# Tuning a minibinder against bacterial ribosomal protein uL10

Target, bacterial large ribosomal subunit protein uL10: MDRASKHALVDNLSQTLKQQTLLVLTRQTGLDVGEAETLRHRAREAGASYRVVKNTLLKLALSRGEAEGLADHVSGPMGLSYSEDPIAAAKVSVDFAKEHKKFEVVAGFLDGNVLDAEGVKTLASLPSLDALRGQIVGLVVAPASGMVRTVSAPGAGLARLMQAYSEKK

Starting binder: SMEEELRRYLRMSRFRRQVLIRQIAILKYIRKDEESQKKKDFIDRMIRMNQENKARVEALIRQLEAVLA

In silico complex, binder last:
Amino acid sequence: MDRASKHALVDNLSQTLKQQTLLVLTRQTGLDVGEAETLRHRAREAGASYRVVKNTLLKLALSRGEAEGLADHVSGPMGLSYSEDPIAAAKVSVDFAKEHKKFEVVAGFLDGNVLDAEGVKTLASLPSLDALRGQIVGLVVAPASGMVRTVSAPGAGLARLMQAYSEKK
Amino acid sequence: SMEEELRRYLRMSRFRRQVLIRQIAILKYIRKDEESQKKKDFIDRMIRMNQENKARVEALIRQLEAVLA
Repeated sequence: MDRASKHALVDNLSQTLKQQTLLVLTRQTGLDVGEAETLRHRAREAGASYRVVKNTLLKLALSRGEAEGLADHVSGPMGLSYSEDPIAAAKVSVDFAKEHKKFEVVAGFLDGNVLDAEGVKTLASLPSLDALRGQIVGLVVAPASGMVRTVSAPGAGLARLMQAYSEKK
Repeated sequence: SMEEELRRYLRMSRFRRQVLIRQIAILKYIRKDEESQKKKDFIDRMIRMNQENKARVEALIRQLEAVLA
């Protein structure tokens, strides 16, 4: 592939990824054609996409956007799932990984944040988006006192523990 | 031990950060399709409160990481 074609491919991929809310990096060892087709079909049905991209091109496309931190996770035979939906790519990838031991979730990127594999699995466990919308509507009509919890600074006990440990080191 | 307890706090804080990231992203996504200005304003307030919580959790994580380094 000449330099101009490679540049255009990376530009196109980078633009596509900027339109997405959720990116999921996966690694697969020896998925056959039928398994890959199944994954692509499931992704499409859920409103996500799955691609296999050469690692050098994938790293370049990720480095051009906010997802640069994800590029550090690119090694071995990688796949990329993505969706505008904040859940779909994670759910498809995690569910497929449960059925296929050769396929694993490596990392993700959601709304400016790199997620480890456990973070992606947590996303996949969410109920339907409609259920979450129902929760939001319920909070609008309910008293405000219980809606969002403020995370306070460390309590005196934790602050003392951190200080004591530092002094012992 | 003190180290084990601090590492437990760090794990809990990292988990809490993951939840906040998810909540903010979901709220932003739902906000895009919301037609009611009253509901949009409420969602915007929830986003801001969750972002403030995330910043506080991230500060705690940095403190714990520094102590455990």

Every structure and binding outcome here comes from computation, not from experiment.

## 1. p.Asn53Arg and p.Ala69Ser

The starting binder, our first incumbent, has no reliable placement on the target, so its residues have no known partners. What follows from adding a positive charge to its second helix and a hydroxyl to its tail?

Result: Predicted binding is about the same, and the incumbent stays. The mutant's placement is also uncertain.

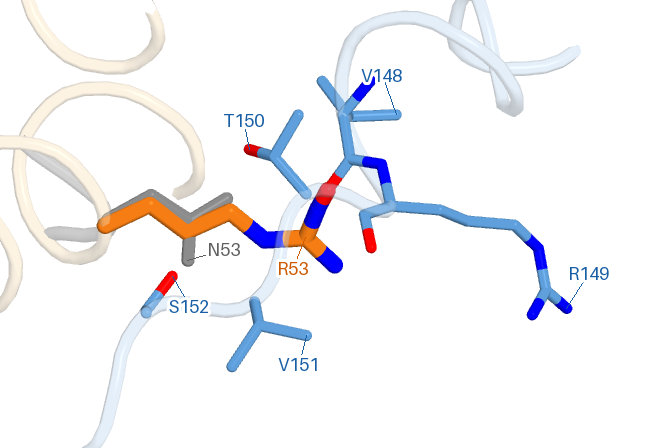
The p.Asn53Arg site near target Val148 to Ser152, with the old side chain gray, the new one orange and target residues blue. These views use one predicted model apiece and draw its polar contacts as dashes; the text follows the consensus of the predictions, so the two can differ.

## 2. p.Leu6Thr and p.Met49Arg

Binder Leu6 and Met49, one in each helix, are hydrophobic and have no assigned contacts. How do polar replacements fare?

Result: The mutant comes out level in the prediction and is set aside. Its Thr6 grazes target Leu161, while its Arg49 finds no consistent partner.

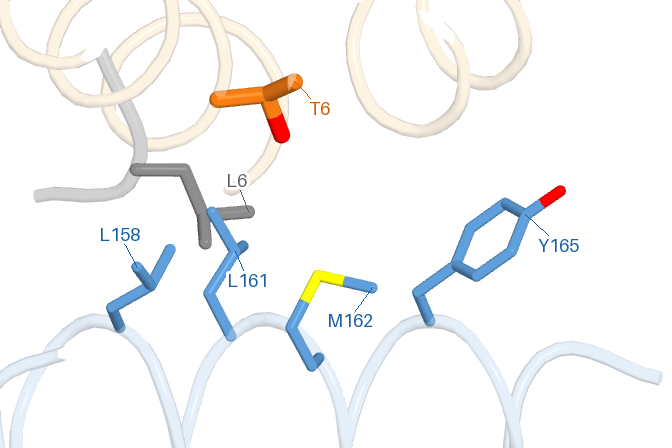
The p.Leu6Thr site with target Leu158, Leu161, Met162 and Tyr165.

## 3. p.Arg17Met and p.Ile21Leu

Binder Arg17 and Ile21 lie a turn apart in the first helix, their partners unknown. What if one loses its charge and the other changes its branching?

Result: The pair is expected to hurt and is dropped. Without a dependable pose, contacts cannot explain why.

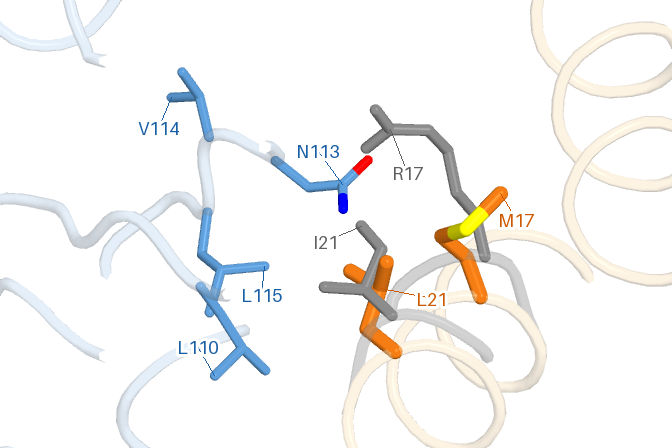
The p.Arg17Met and p.Ile21Leu sites with target Leu110, Asn113, Val114 and Leu115.

## 4. p.Tyr29Met and p.Asn53Asp

Neither Tyr29 nor Asn53 of the binder has established contacts. Does trading a ring for a flexible chain, and an amide for an acid, matter?

Result: The prediction shows little difference, and the pose remains unresolved. The incumbent stays.

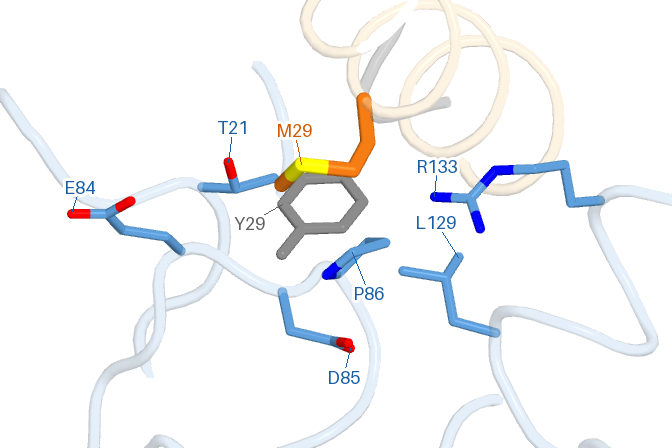
The p.Tyr29Met site with target Thr21, Glu84, Pro86 and Leu129.

## 5. p.Leu6Val and p.Val67Glu

Binder Leu6 and Val67 sit near opposite ends of the chain, without known partners. What comes of shortening one and charging the other?

Result: This mutant is predicted to bind worse and is discarded. Lost hydrophobic surface may be responsible, but there is no trustworthy pose to check.

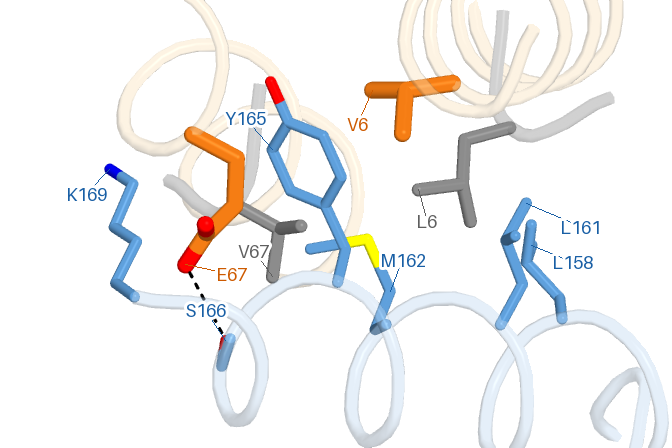
The p.Leu6Val and p.Val67Glu sites with target Leu161, Met162, Tyr165 and Lys169.

## 6. p.Asn53Asp and p.Leu64Lys

Binder Asn53 and Leu64, both in the second helix, have no defined contacts. How does giving them opposite charges compare?

Result: The replacements are expected neither to help nor to hurt, and are not kept. Placement is still uncertain.

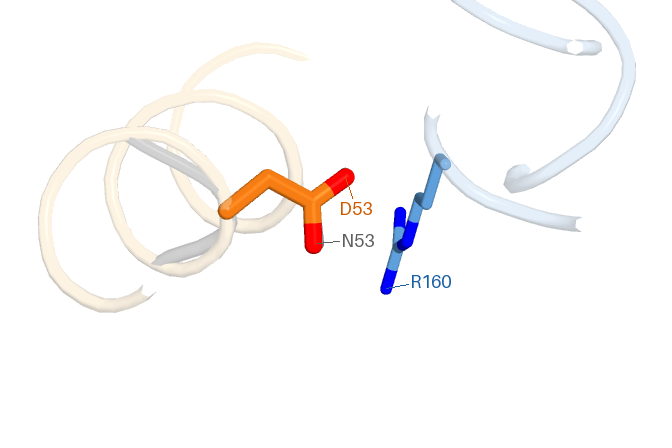
The p.Asn53Asp site near target Arg160, with the old binder superimposed on the new pose.

## 7. p.Ile30Leu and p.Asn53Trp

Binder Ile30 ends up near the close of the first helix, and like Asn53 it has no assigned partner. What do an isomer at 30 and a large aromatic at 53 do?

Result: The mutant comes out ahead in the prediction and becomes the incumbent. It has a defined pose, with binder Leu30 against target Leu129, Arg133 and Ile136, and binder Trp53 against target Ala144 and Val148. Covering these largely nonpolar patches plausibly anchors both helices, though the credit cannot be divided here.

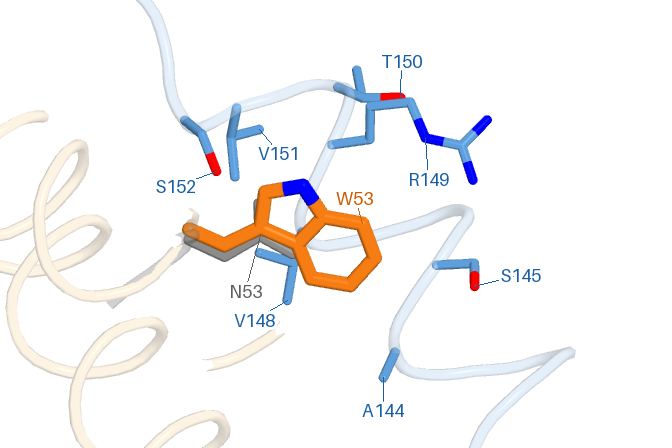
The p.Asn53Trp site with target Ala144, Val148, Arg149 and Ser152.

## 8. p.Ile21Trp and p.Arg56Lys

Binder Ile21 rests on target strand residues Leu110, Asn113 and Leu115, while binder Arg56 just brushes target Ser152. What happens with more bulk at 21 and a different base at 56?

Result: The pair is expected to hurt badly, so the incumbent stays. The pose becomes unreliable, and either replacement could be responsible.

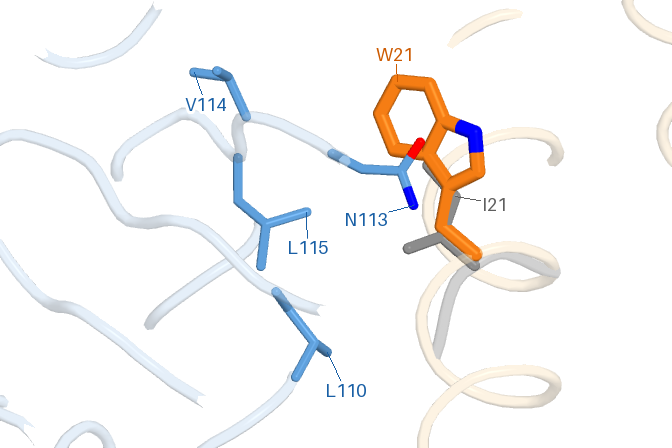
The p.Ile21Trp site with target Leu110, Asn113, Val114 and Leu115.

## 9. p.Tyr9His and p.Ile21Trp

Binder Tyr9 leans on target Leu158, and binder Ile21 on target Leu110, Asn113 and Leu115. How does a smaller ring at 9 combine with tryptophan at 21?

Result: This mutant falls far behind in the prediction and is dropped. Its placement is uncertain too, suggesting that the shared Trp21 is poorly accommodated in this incumbent.

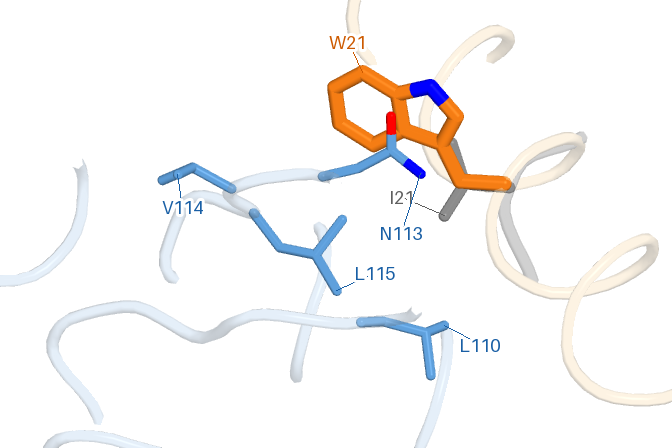
The p.Ile21Trp site beside target Leu110 and Asn113 to Leu115.

## 10. p.Ile21Trp and p.Asp33Thr

Binder Asp33 forms a salt bridge with target Arg133, and binder Ile21 keeps its strand contacts. What if tryptophan at 21 accompanies a neutral residue at 33?

Result: The mutant is predicted to bind worse and is not kept. No firm pose emerges. Threonine cannot form the salt bridge, but any cost is entangled with that of Trp21.

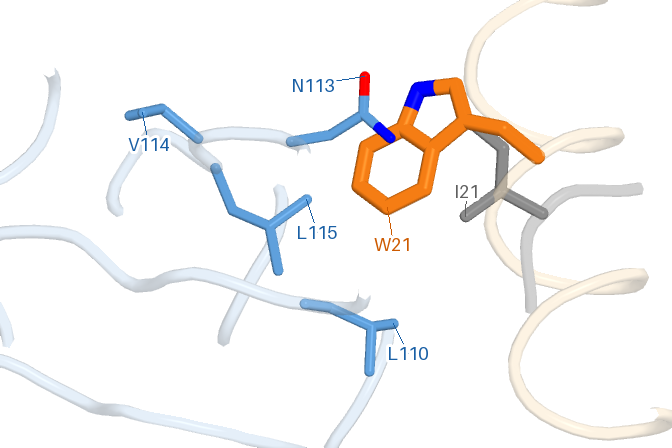
Target Leu110, Asn113, Val114 and Leu115 around p.Ile21Trp.

## 11. p.Ile21Trp and p.Trp53Asn

Binder Trp53 covers target Ala144 and Val148, while binder Ile21 meets the target's strands. What is the effect of moving the tryptophan to 21 and restoring Asn53?

Result: Predicted binding is far worse, and the incumbent stands. The pose is lost. Removing a nonpolar anchor could contribute, although the other Trp21 mutants lose their poses with Trp53 intact.

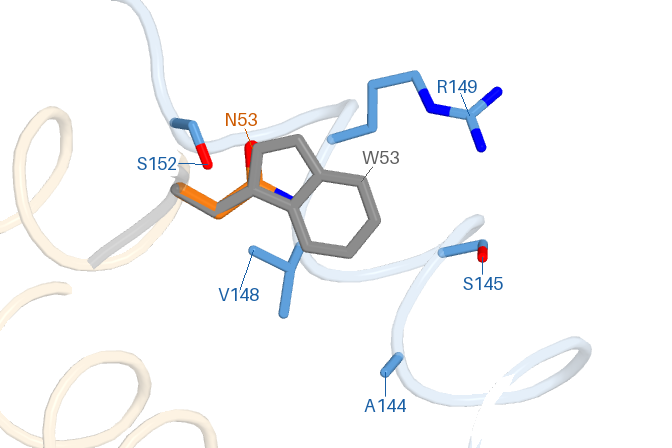
The p.Trp53Asn site with target Ala144, Val148 and Arg149, the mutant overlaid on the earlier design's pose.

## 12. p.Tyr9His and p.Arg22Ile

Binder Tyr9 touches target Leu158, and binder Arg22 lies against target Leu123 and Leu126. How do histidine and isoleucine fare in their places?

Result: The mutant comes out far ahead in the prediction and takes over as incumbent. Binder His9 retains target Leu158, and binder Ile22 meets target Thr122 and Leu123. Binder Phe15, Ile26 and Lys28 gain contacts with target Glu118, Leu132 and Asp111 respectively, while binder Ile21 leaves target Leu110. Removing a charge from among leucines probably lets the helix settle, though both replacements arrive together.

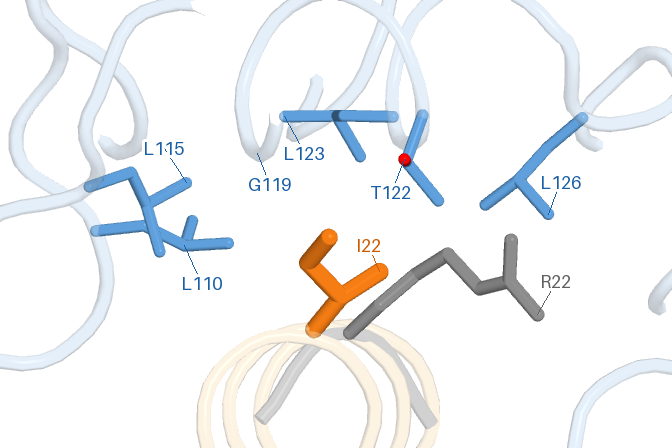
The p.Arg22Ile site with target Leu115, Thr122, Leu123 and Leu126.

## 13. p.His9Tyr and p.Tyr29Phe

Binder His9 contacts target Leu158, and binder Tyr29 lies across target Glu84, Asp85, Pro86 and Leu129. What follows from restoring Tyr9 and removing the hydroxyl at 29?

Result: The prediction is essentially unchanged, so the incumbent stays. Binder Tyr9 keeps target Leu158, and binder Phe29 loses only target Asp85. Either ring seems to serve at each site, pointing to Ile22 as the likelier source of the previous gain.

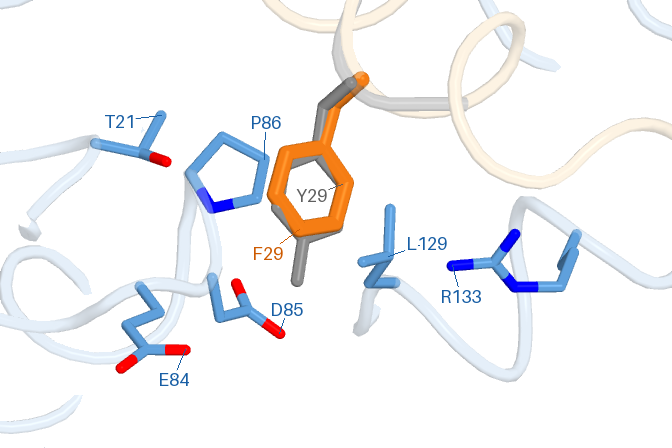
The p.Tyr29Phe site with target Glu84, Asp85, Pro86 and Leu129.

## 14. p.Lys39Arg and p.Val57Thr

In the binder's second helix, Lys39 touches target Val137, and Val57 touches target Val151. Do another base and a polar counterpart of valine make a difference?

Result: The mutant is predicted to bind about as well and is set aside. Binder Arg39 shifts to target Ile136, Thr57 has no lasting partner, and Arg16 leaves target Thr150. The lost contacts appear dispensable.

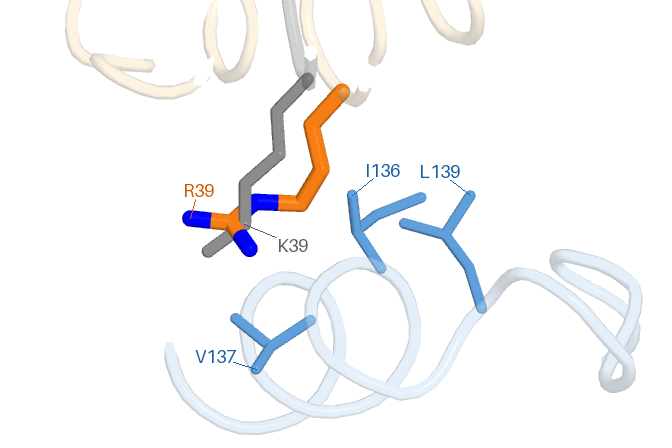
The p.Lys39Arg site with target Ile136, Val137 and Leu139.

## 15. p.His9Tyr and p.Gln23His

Binder His9 sits on target Leu158, while binder Gln23 only skims target Pro143 and Met147. What do tyrosine at 9 and histidine at 23 bring?

Result: Neither design leads in the prediction, and the incumbent remains. Binder Tyr9 holds target Leu158, His23 meets target Ala144, and Leu20 reaches target Val148, while Arg16 loses target Thr150. Additional contacts need not improve predicted binding.

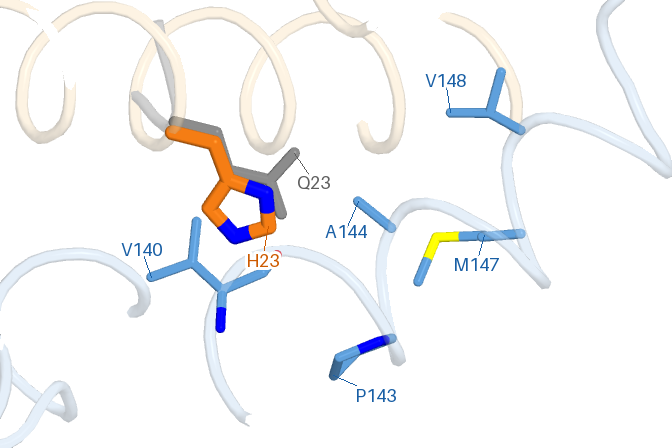
The p.Gln23His site with target Pro143, Ala144, Met147 and Val148.

## 16. p.Ile21Trp and p.Lys39Thr

Binder Ile21 now touches target Asn113 and Leu115, and binder Lys39 touches target Val137. How does tryptophan fare alongside a short, neutral residue at 39?

Result: The pair is expected to help, and this mutant becomes the incumbent. Binder Trp21 lies against target Asn113 and hydrogen-bonds to it, while binder Thr39 meets target Val140. Binder Ile22 gains target Leu115, and binder Tyr29 trades target Asp85 for target Thr21 and a hydrogen bond to the target's Glu84 backbone. Binder Arg17 loses its hydrogen bond to target Asn113, and binder Arg16 leaves target Thr150.

Every earlier Trp21 mutant has arginine at binder position 22. The shift accompanying Ile22 may make room for the ring, although Thr39 could also contribute.

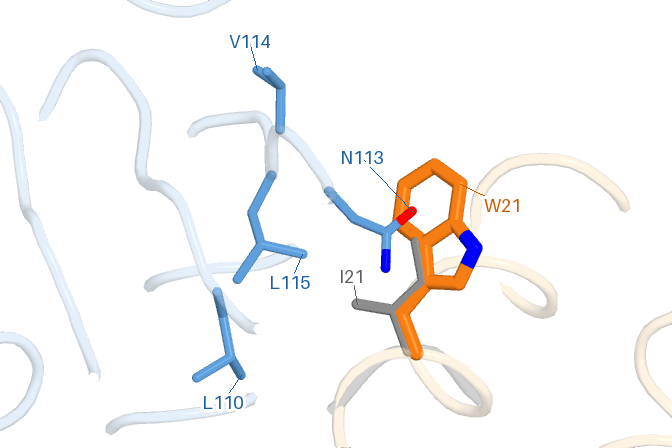
The p.Ile21Trp site facing target Leu110, Asn113, Val114 and Leu115.

## 17. p.Thr39Tyr and p.Val67Gln

Binder Thr39 touches target Val140. Binder Val67 rests against target Met162 and Tyr165, its backbone hydrogen-bonded to target Lys169. What do larger side chains do here?

Result: Predicted binding holds about steady, and the incumbent stays. Binder Tyr39 has no stable partner, and binder Lys38 loses target Val140. Binder Gln67 gives up target Tyr165 but keeps the other contacts and hydrogen-bonds to the target's Met162 backbone, perhaps compensating.

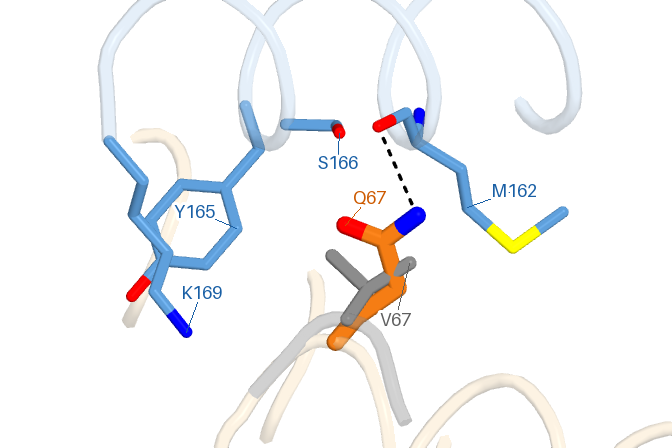
The p.Val67Gln site with target Met162, Tyr165, Ser166 and Lys169.

## 18. p.Leu30Ile and p.Ala66Val

Binder Leu30 contacts target Leu129 and Arg133, while binder Ala66 scarcely reaches target Lys169. How do β-branched replacements compare?

Result: The mutant comes out even in the prediction and is not adopted. Binder Ile30 adds target Leu132 and Ile136, binder Asp33 regains its salt bridge to target Arg133, and binder Val66 stays marginal. Either isomer seems acceptable at 30, hinting that Trp53 matters more in mutant 7.

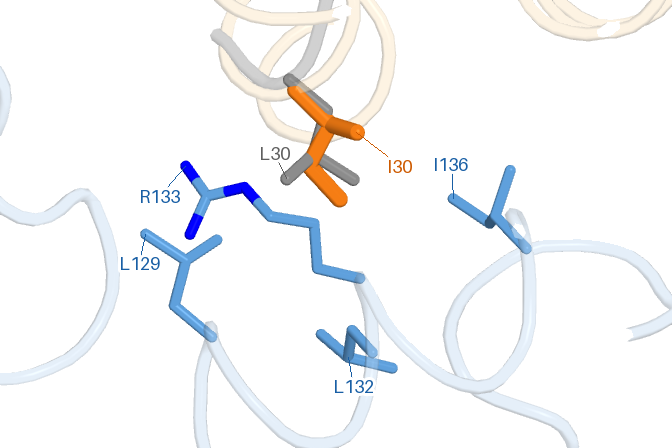
The p.Leu30Ile site with target Leu129, Leu132, Arg133 and Ile136.

## What this target wants from a binder

The overall best is mutant 16, carrying p.Tyr9His, p.Ile21Trp, p.Arg22Ile, p.Ile30Leu, p.Lys39Thr and p.Asn53Trp. It is predicted to bind far better than the start, with a confidently modelled interface.

Final binder: SMEEELRRHLRMSRFRRQVLWIQIAILKYLRKDEESQKTKDFIDRMIRMNQEWKARVEALIRQLEAVLA

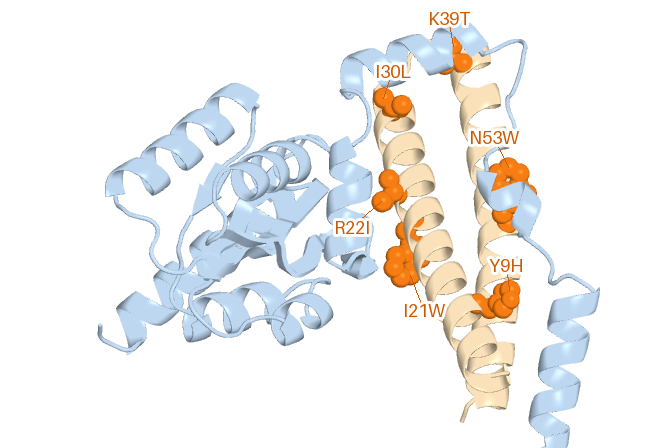
The final complex, with the target pale blue, the binder pale orange and side chains that differ from the start as orange spheres.

The predictions favor broad nonpolar coverage by both binder helices. The first carries isoleucine at 22 against target Leu115 and Leu123, a ring at 29 over target Pro86 and Leu129, and leucine or isoleucine at 30. In the second, Phe42 and Ile43 cover target Ile136. At 53, tryptophan appears preferable to polar residues, and it finishes against target Arg149. Binder Met2, Leu6, Leu60, Leu64, Val67 and Leu68, with either histidine or tyrosine at 9, cover the target helix from Leu158 to Tyr165.

Polar partners complete the modelled interface: binder Glu3 with target Tyr165, binder Gln18 with target Asp116, binder Trp21 with target Asn113, and binder Lys28 with target Asp111. Binder positions 23, 39, 57 and 66 appear tolerant of the replacements tried.

The predictions argue against arginine at binder position 22, especially beside tryptophan at 21, and against combining valine at 6 with glutamate at 67. Because replacements are tested in pairs, each single-position preference remains an inference.